A nanobody against TonB, one swap at a time

A tyrosine sits on a beta strand of TonB, offering a partner both a flat ring and a hydroxyl group. Around it lies the site we will explore, made of strands with some helix and loop alongside. Our target, TonB, is a bacterial energy transducer that powers transport across the outer membrane, and our binder is a nanobody. Every structure and binding effect you will meet here is computed, and none is measured.

Here is the target: MLLGHLEQHRRYPRGAERLRQQGVAYVRFAVDRQGNARNIRIGQSSGHPLLDAETLETVRRGSPVPAPPPEIGGDPVEVMVPVAFFIRRR

Here is the starting nanobody: QVQLQESGGGLVQAGGSLRLSCAASGSTLIPITMGWYRQAPGKQREFVAISILERLYYAGSVKGRFTISRDNAKNTVYLQMNSLEPEDTAVYYCNVGIGVNQYWGQGTQVTVSA

In silico complex, binder last:
């Protein structure tokens, strides 16, 4: 699942963590039939440039992503994915 | 196309409660995200709470006081706001992610008097 795949590659930026910046960035990109991510850009900002920059790197680092299933038409397939950044205190 | 209907705002005394609702219509797709943001006068819009599928996240300032929930049959998200403080005064906006698009409600005023 694409959400879980990107979560495995997400890293909390140290600067954002020190400032306790939290939020959700939405990243938009196209996925080809081999899972390659192209045209990666922020679709909706988290409100924090450091979190937005990491969101872009998460997709780049995580490419190739899970390929689109056959029942989803198109090549490439356009997606918009939330990437969440929240600090656990425990 | 997609339309968001927000309701539930108003004036309440400190310590009181309000429940916001936002119903999404005009799409056959289940929203991936449904959430709430707020904007006080002179401040930037800030994150309040979001549901990403079954995962729930809260801003630190509202954790423990606010509860987000969703009813997928009605494509509706709720924000139960308890123990309201004057600092919670803001326009609250529903934000919904469907497919590759993000949608914003028109906003509902919440005013908490001392």

We number residues sequentially along each chain, without an antibody numbering scheme. That tyrosine is target Y26. Each step makes one swap in the working design, the best nanobody so far, and is compared with it.

1. We begin with R55L in CDR2, and the predicted call is much weaker binding. The binder's arginine forms a salt bridge with E7, on a target helix. Leucine has no charge to offer that glutamate, and the variant finds no reliable binding position. The lost charge pair is the likely cause, and we keep arginine.

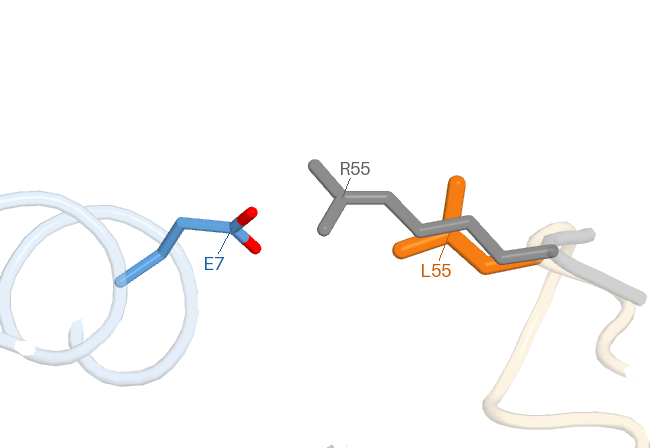
R55L beside target E7, with the old side chain in gray, the new one in orange and the target's residues in blue. The close-ups each come from a single predicted structure, whose polar contacts are dashed; the text counts only contacts that most of the models share.

2. With Y57E, also in CDR2, the predicted interface is far worse than the working design's. The binder's tyrosine lies against target A84 and F86, both nonpolar. Glutamate removes the ring and brings a charge to this greasy patch, which may be why the complex can no longer be modelled with confidence. Tyrosine stays.

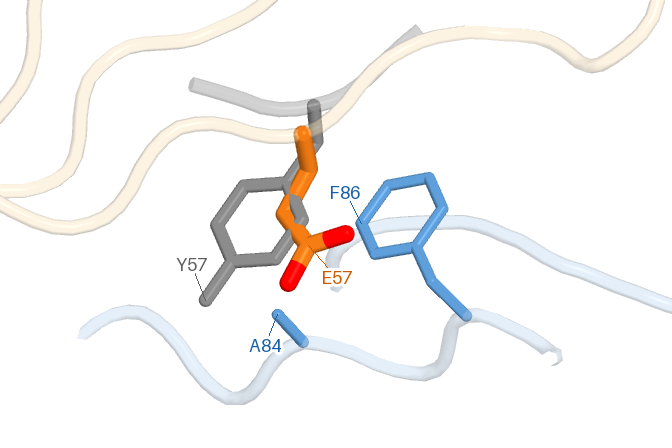
Y57E with target A84 and F86.

3. In our calculations, I50S in CDR2 is predicted to weaken binding greatly. The binder's isoleucine rests against V24, on a target strand, in a simple hydrocarbon contact. Serine is small and polar and probably leaves that valine poorly covered. No dependable arrangement of the pair emerges, so we keep isoleucine.

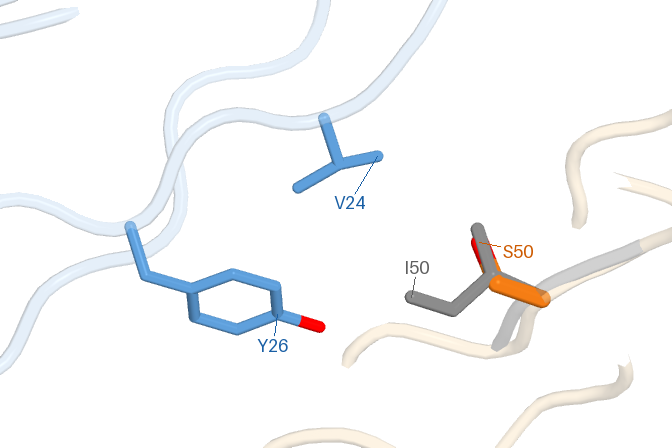
I50S, laid onto the earlier design's pose, with target V24 and Y26.

4. Now take L53F in CDR2, where the prediction is a large loss of binding. The binder's leucine only grazes target M1 and L3, yet with phenylalanine the placement of the nanobody becomes uncertain. Such faint contacts do not explain so large an effect, though a rigid ring may be too bulky here. Leucine remains.

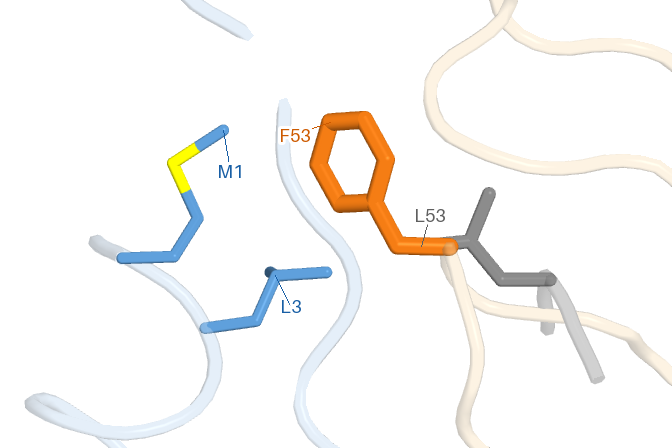
L53F with target M1 and L3.

5. For N95R, at the base of CDR3, the computed interface is much poorer than the working design's. The binder's asparagine hydrogen bonds to target Q44, pairing two neutral amides. Arginine can donate hydrogen bonds too, but its length and charge may suit this spot badly. The variant has no trustworthy docked position, and we set it aside.

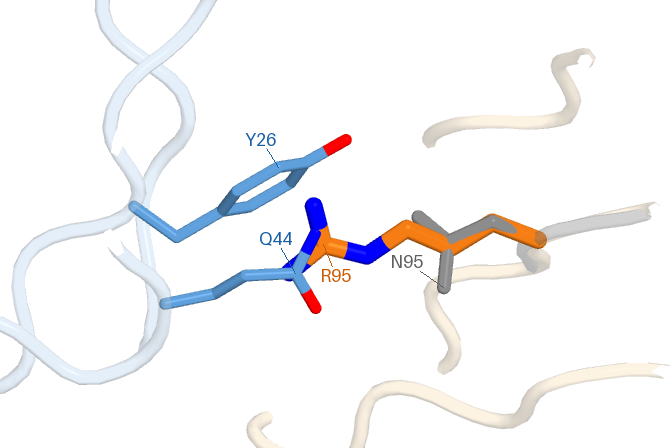
N95R, laid onto the earlier design's pose, with target Y26 and Q44.

6. Q102R, in CDR3, is predicted to leave binding about unchanged. The binder's glutamine lies against target Y26 and Q44. Arginine keeps those contacts and adds hydrogen bonds to both residues, but binder T33 loses its own bond to Y26. The gains and the loss may cancel, a reminder to look beyond the swapped residue. We stay with glutamine.

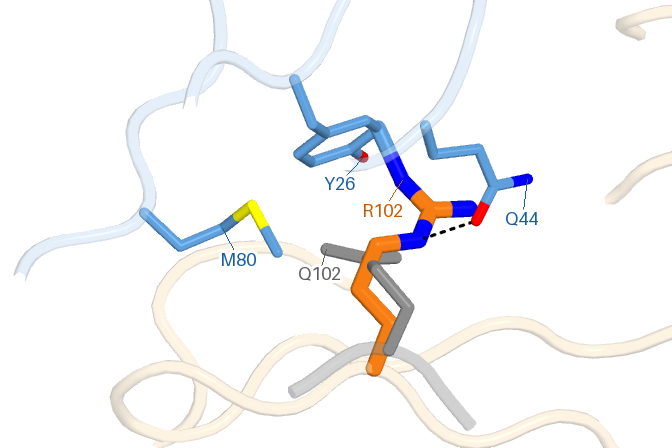
Q102R with target Y26, Q44 and M80.

7. We turn to V100I in CDR3, and the predicted call is stronger binding. The binder's valine touches target R28, E78 and V79. Isoleucine, one carbon larger, keeps E78 and V79 and trades R28 for the nonpolar M80. Elsewhere, binder L53 settles against target L3. Better hydrophobic contact plausibly accounts for the gain, and V100I enters the working design.

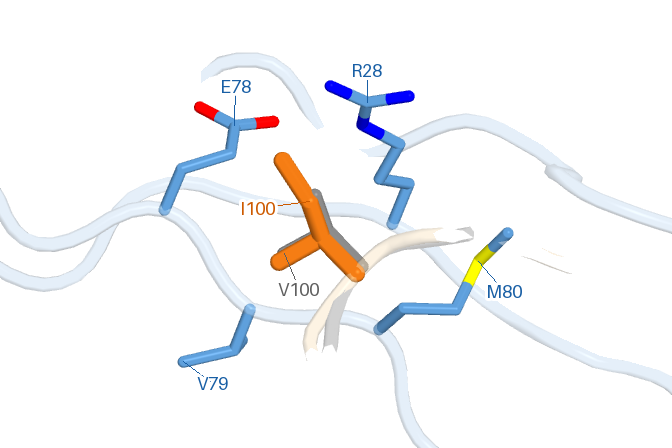
V100I with target R28, E78, V79 and M80.

8. With I52K in CDR2, the predicted interface falls far below the working design's. The binder's isoleucine nestles against target V24 and P82. Neither side chain can compensate a lysine's charge, and burying that charge is probably costly. The variant cannot be placed convincingly on TonB, so isoleucine stays.

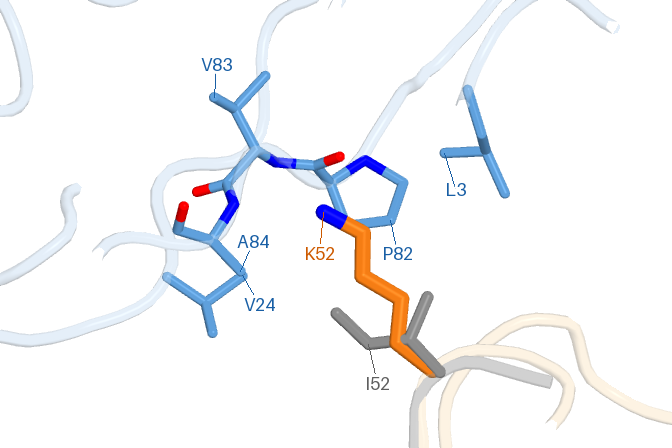
I52K, laid onto the earlier design's pose, with target L3, V24, P82, V83 and A84.

9. L53I, in CDR2, is computed to make little difference to binding. The binder's leucine now rests against target L3, whereas isoleucine only brushes it. Set beside the phenylalanine of step 4, this suggests that staying near leucine's size matters more than the closeness of that contact. We keep leucine.

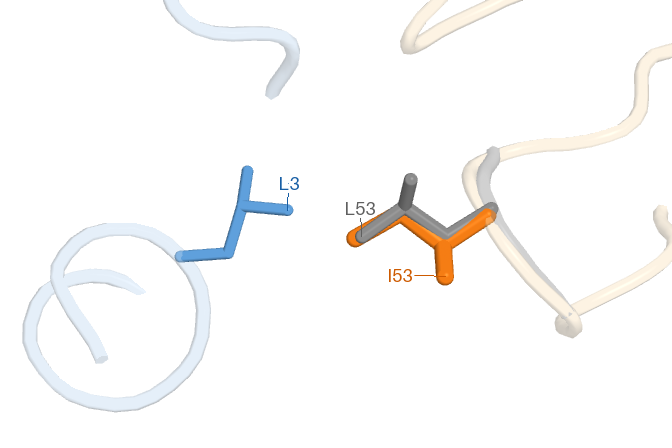
L53I with target L3.

10. Next is G97L in CDR3, and the prediction is much stronger binding. The binder's glycine has no side chain and no lasting contact with TonB. Leucine reaches target Y26 and M80, an aromatic ring and a flexible nonpolar chain that both suit it well. Binder I100 also gains a backbone hydrogen bond with target R28. Leucine seems to fill unused space and may help seat the loop, and we carry it forward.

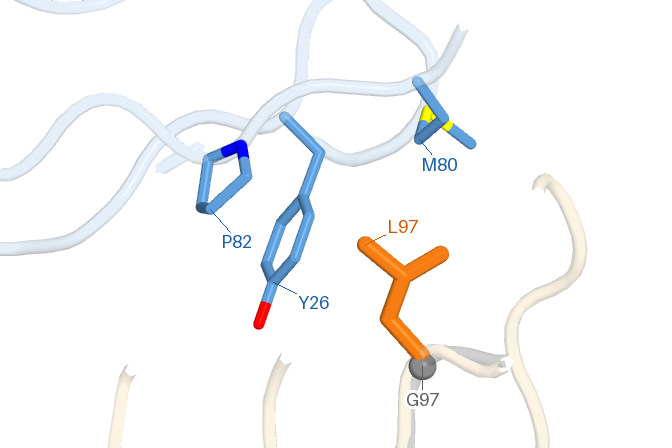
G97L with target Y26, M80 and P82.

11. With I100V, which reverses the earlier CDR3 swap, the predicted interface about equals the working design's. The binder's isoleucine touches target E78 and V79, valine touches V79 and M80, and both keep the backbone hydrogen bond with target R28. The extra carbon that helped in step 7 appears to matter less once binder L97 is present. I100 stays.

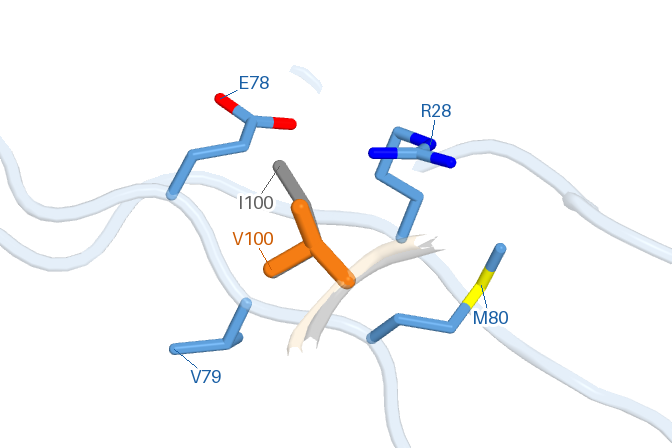
I100V with target R28, E78, V79 and M80.

12. I50R, in CDR2, is predicted to weaken binding sharply. The binder's isoleucine against target V24 gives way to a long, charged side chain, and the model no longer settles on a credible complex. Since small, polar serine also does badly here, the position probably needs a nonpolar side chain of moderate size. We keep isoleucine.

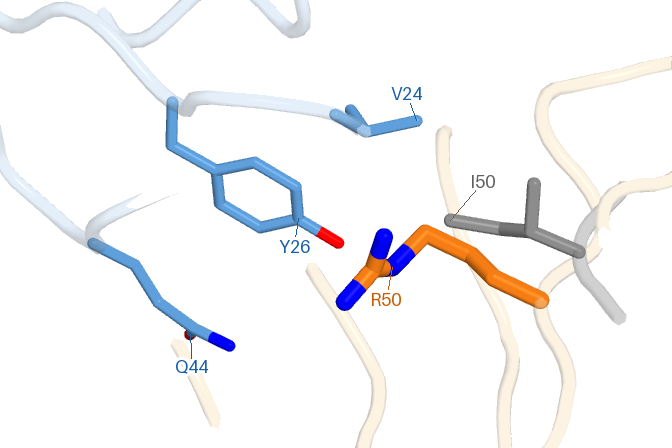
I50R with target V24, Y26 and Q44.

13. Consider L97I in CDR3, where the predicted call is much weaker binding. Isoleucine touches target Y26 and M80 just as leucine does, but other contacts give way. Binder I32 leaves target P82, binder Q102 leaves Y26, and binder I100 loses its backbone hydrogen bond with target R28. Isoleucine branches closer to the backbone, which may shift the loop and its neighbours. Leucine remains.

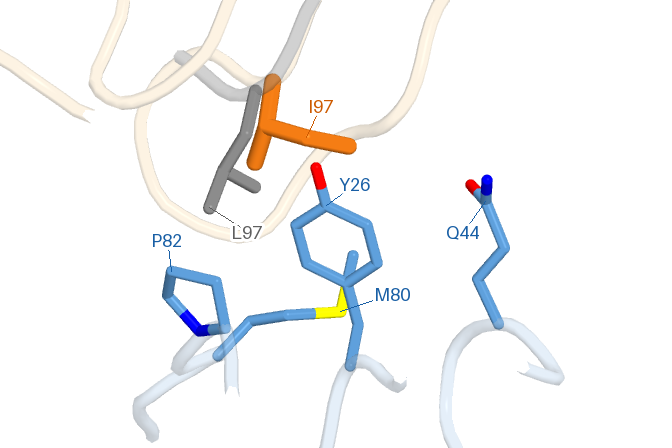
L97I with target Y26, Q44, M80 and P82.

14. For Q102L in CDR3, the computed interface is better than the working design's. The binder's glutamine by now touches target Y26, Q44 and M80 and hydrogen bonds to Q44. Leucine keeps the packing and gives up the bond, while the binder's framework residue W104 moves against Q44 and hydrogen bonds to it. Leucine probably suits the ring and the methionine better, with tryptophan satisfying the amide. We adopt Q102L.

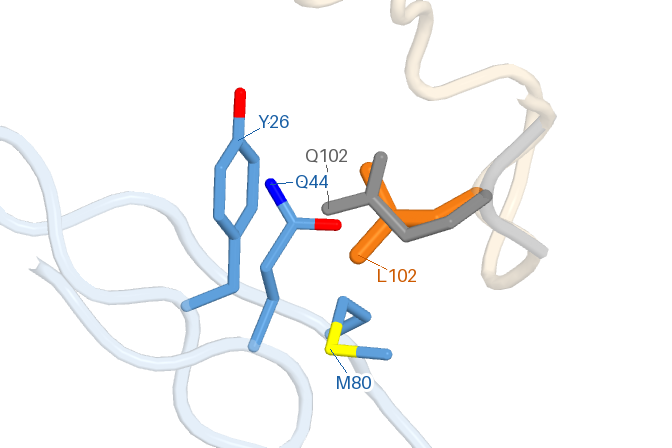
Q102L with target Y26, Q44 and M80.

15. In our calculations, T33Y in CDR1 is predicted to weaken binding severely. The binder's threonine hydrogen bonds to target Y26 and sits against Y26 and P82. Tyrosine still touches both but loses the bond. Binder I32 also comes away from target P82, and binder I52 from target V24. The large ring seems to wedge the surfaces apart, so threonine stays.

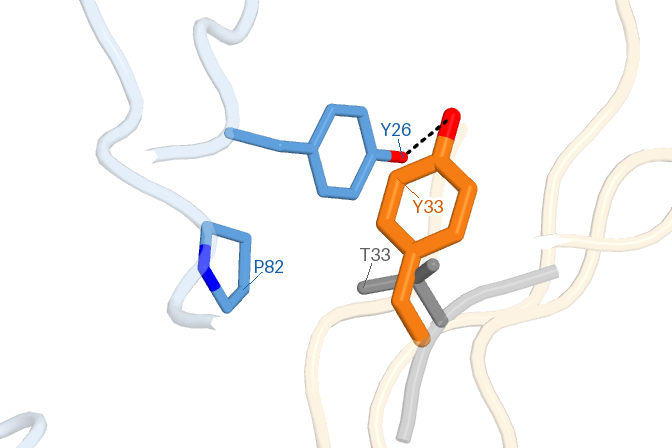
T33Y with target Y26 and P82.

16. Now look at Y58I in CDR2, where the prediction is essentially no change in binding. The binder's tyrosine makes only glancing contact with target F86, and the same holds for isoleucine. This side chain probably contributes little to the interface, and we leave it as it is.

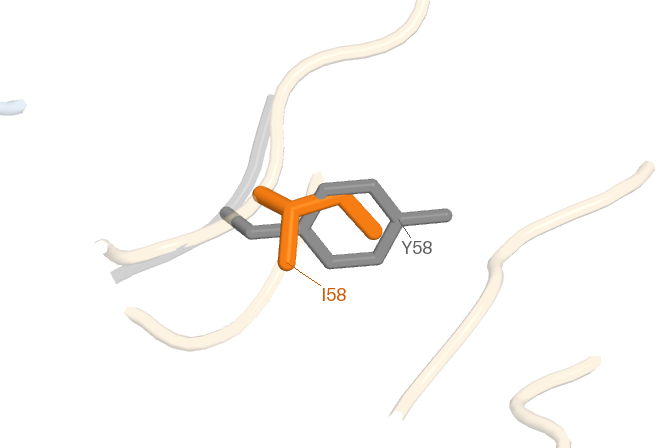
Y58I, with no target residue close enough to be drawn.

17. With T33S in CDR1, the predicted interface is about level with the working design's. Serine lacks threonine's methyl group and loses the packing against target Y26 and P82, but it keeps the hydrogen bond to Y26. Together with step 15, this suggests that a small side chain with a well placed hydroxyl is what counts. We keep threonine.

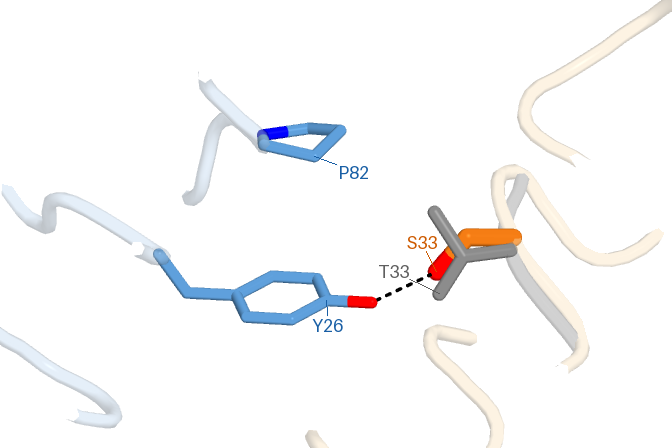
T33S with target Y26 and P82.

18. Y57F, in CDR2, is predicted to leave binding much as it is. Phenylalanine lies against target A84 and F86 just as the binder's tyrosine does. The hydroxyl therefore looks dispensable, and the loss with glutamate in step 2 points to the ring as the useful part. Tyrosine stays.

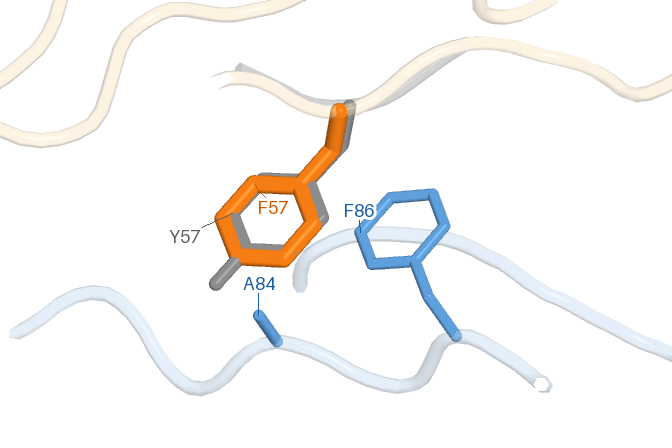
Y57F with target A84 and F86.

19. We revisit N95R in CDR3, now in the updated working design, and the predicted call is weaker binding. This time arginine hydrogen bonds to target Q44, as asparagine does. However, binder W104 loses both its bond and its packing with Q44, and binder I100 loses its backbone bond with target R28. The long side chain probably disturbs its neighbours, so we keep asparagine.

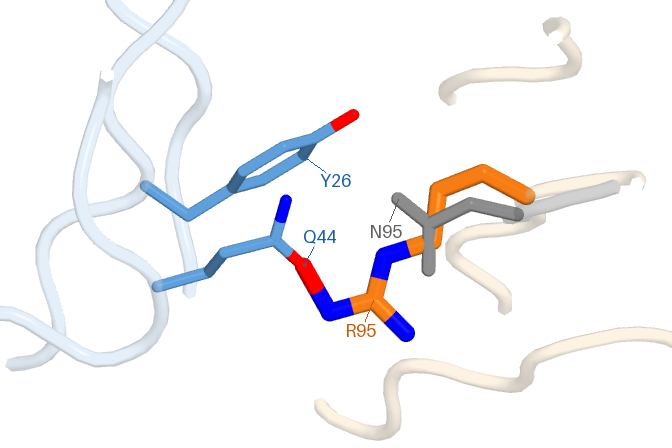
N95R with target Y26 and Q44.

The best design overall is the one from step 14, carrying G97L, V100I and Q102L, all in CDR3. It is predicted to bind far better than the starting nanobody, and its interface is modelled with confidence.

Here is its sequence: QVQLQESGGGLVQAGGSLRLSCAASGSTLIPITMGWYRQAPGKQREFVAISILERLYYAGSVKGRFTISRDNAKNTVYLQMNSLEPEDTAVYYCNVLIGINLYWGQGTQVTVSA

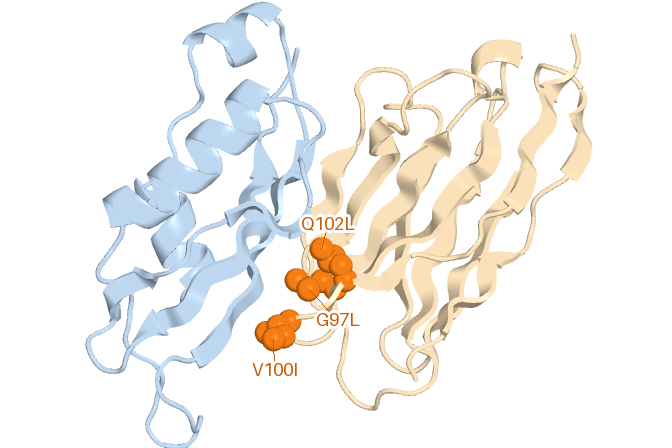
The whole final complex, with TonB in pale blue, the nanobody in pale orange and the side chains that differ from the start as orange spheres.

So what does TonB want from a binder? Around target Y26 and M80, the predictions favor leucine at binder positions 97 and 102. Next to them they favor isoleucine at 100, or valine once L97 is present, with a backbone hydrogen bond to target R28. They also favor a small hydroxyl-bearing residue at binder 33 to bond with Y26, and a compact asparagine at binder 95, which shares target Q44 with binder W104.

In CDR2, the predictions favor isoleucines at 50 and 52 over target V24 and P82, leucine or isoleucine at 53 near target L3, arginine at 55 opposite target E7, and an aromatic ring at 57 against target A84 and F86. Binder position 58 looks more tolerant. Binder I32 and F47 complete the modelled interface at target P82 and F86 respectively, though no swap tests them.

As for what to avoid, the predictions go against charge at binder positions 50, 52 and 57, serine at 50, and removing the salt bridge at 55. They also go against large rings at 33 and 53, arginine at 95, and isoleucine at 97. Above all, they favor nonpolar side chains shaped to fit this surface without displacing the hydrogen bonds around them.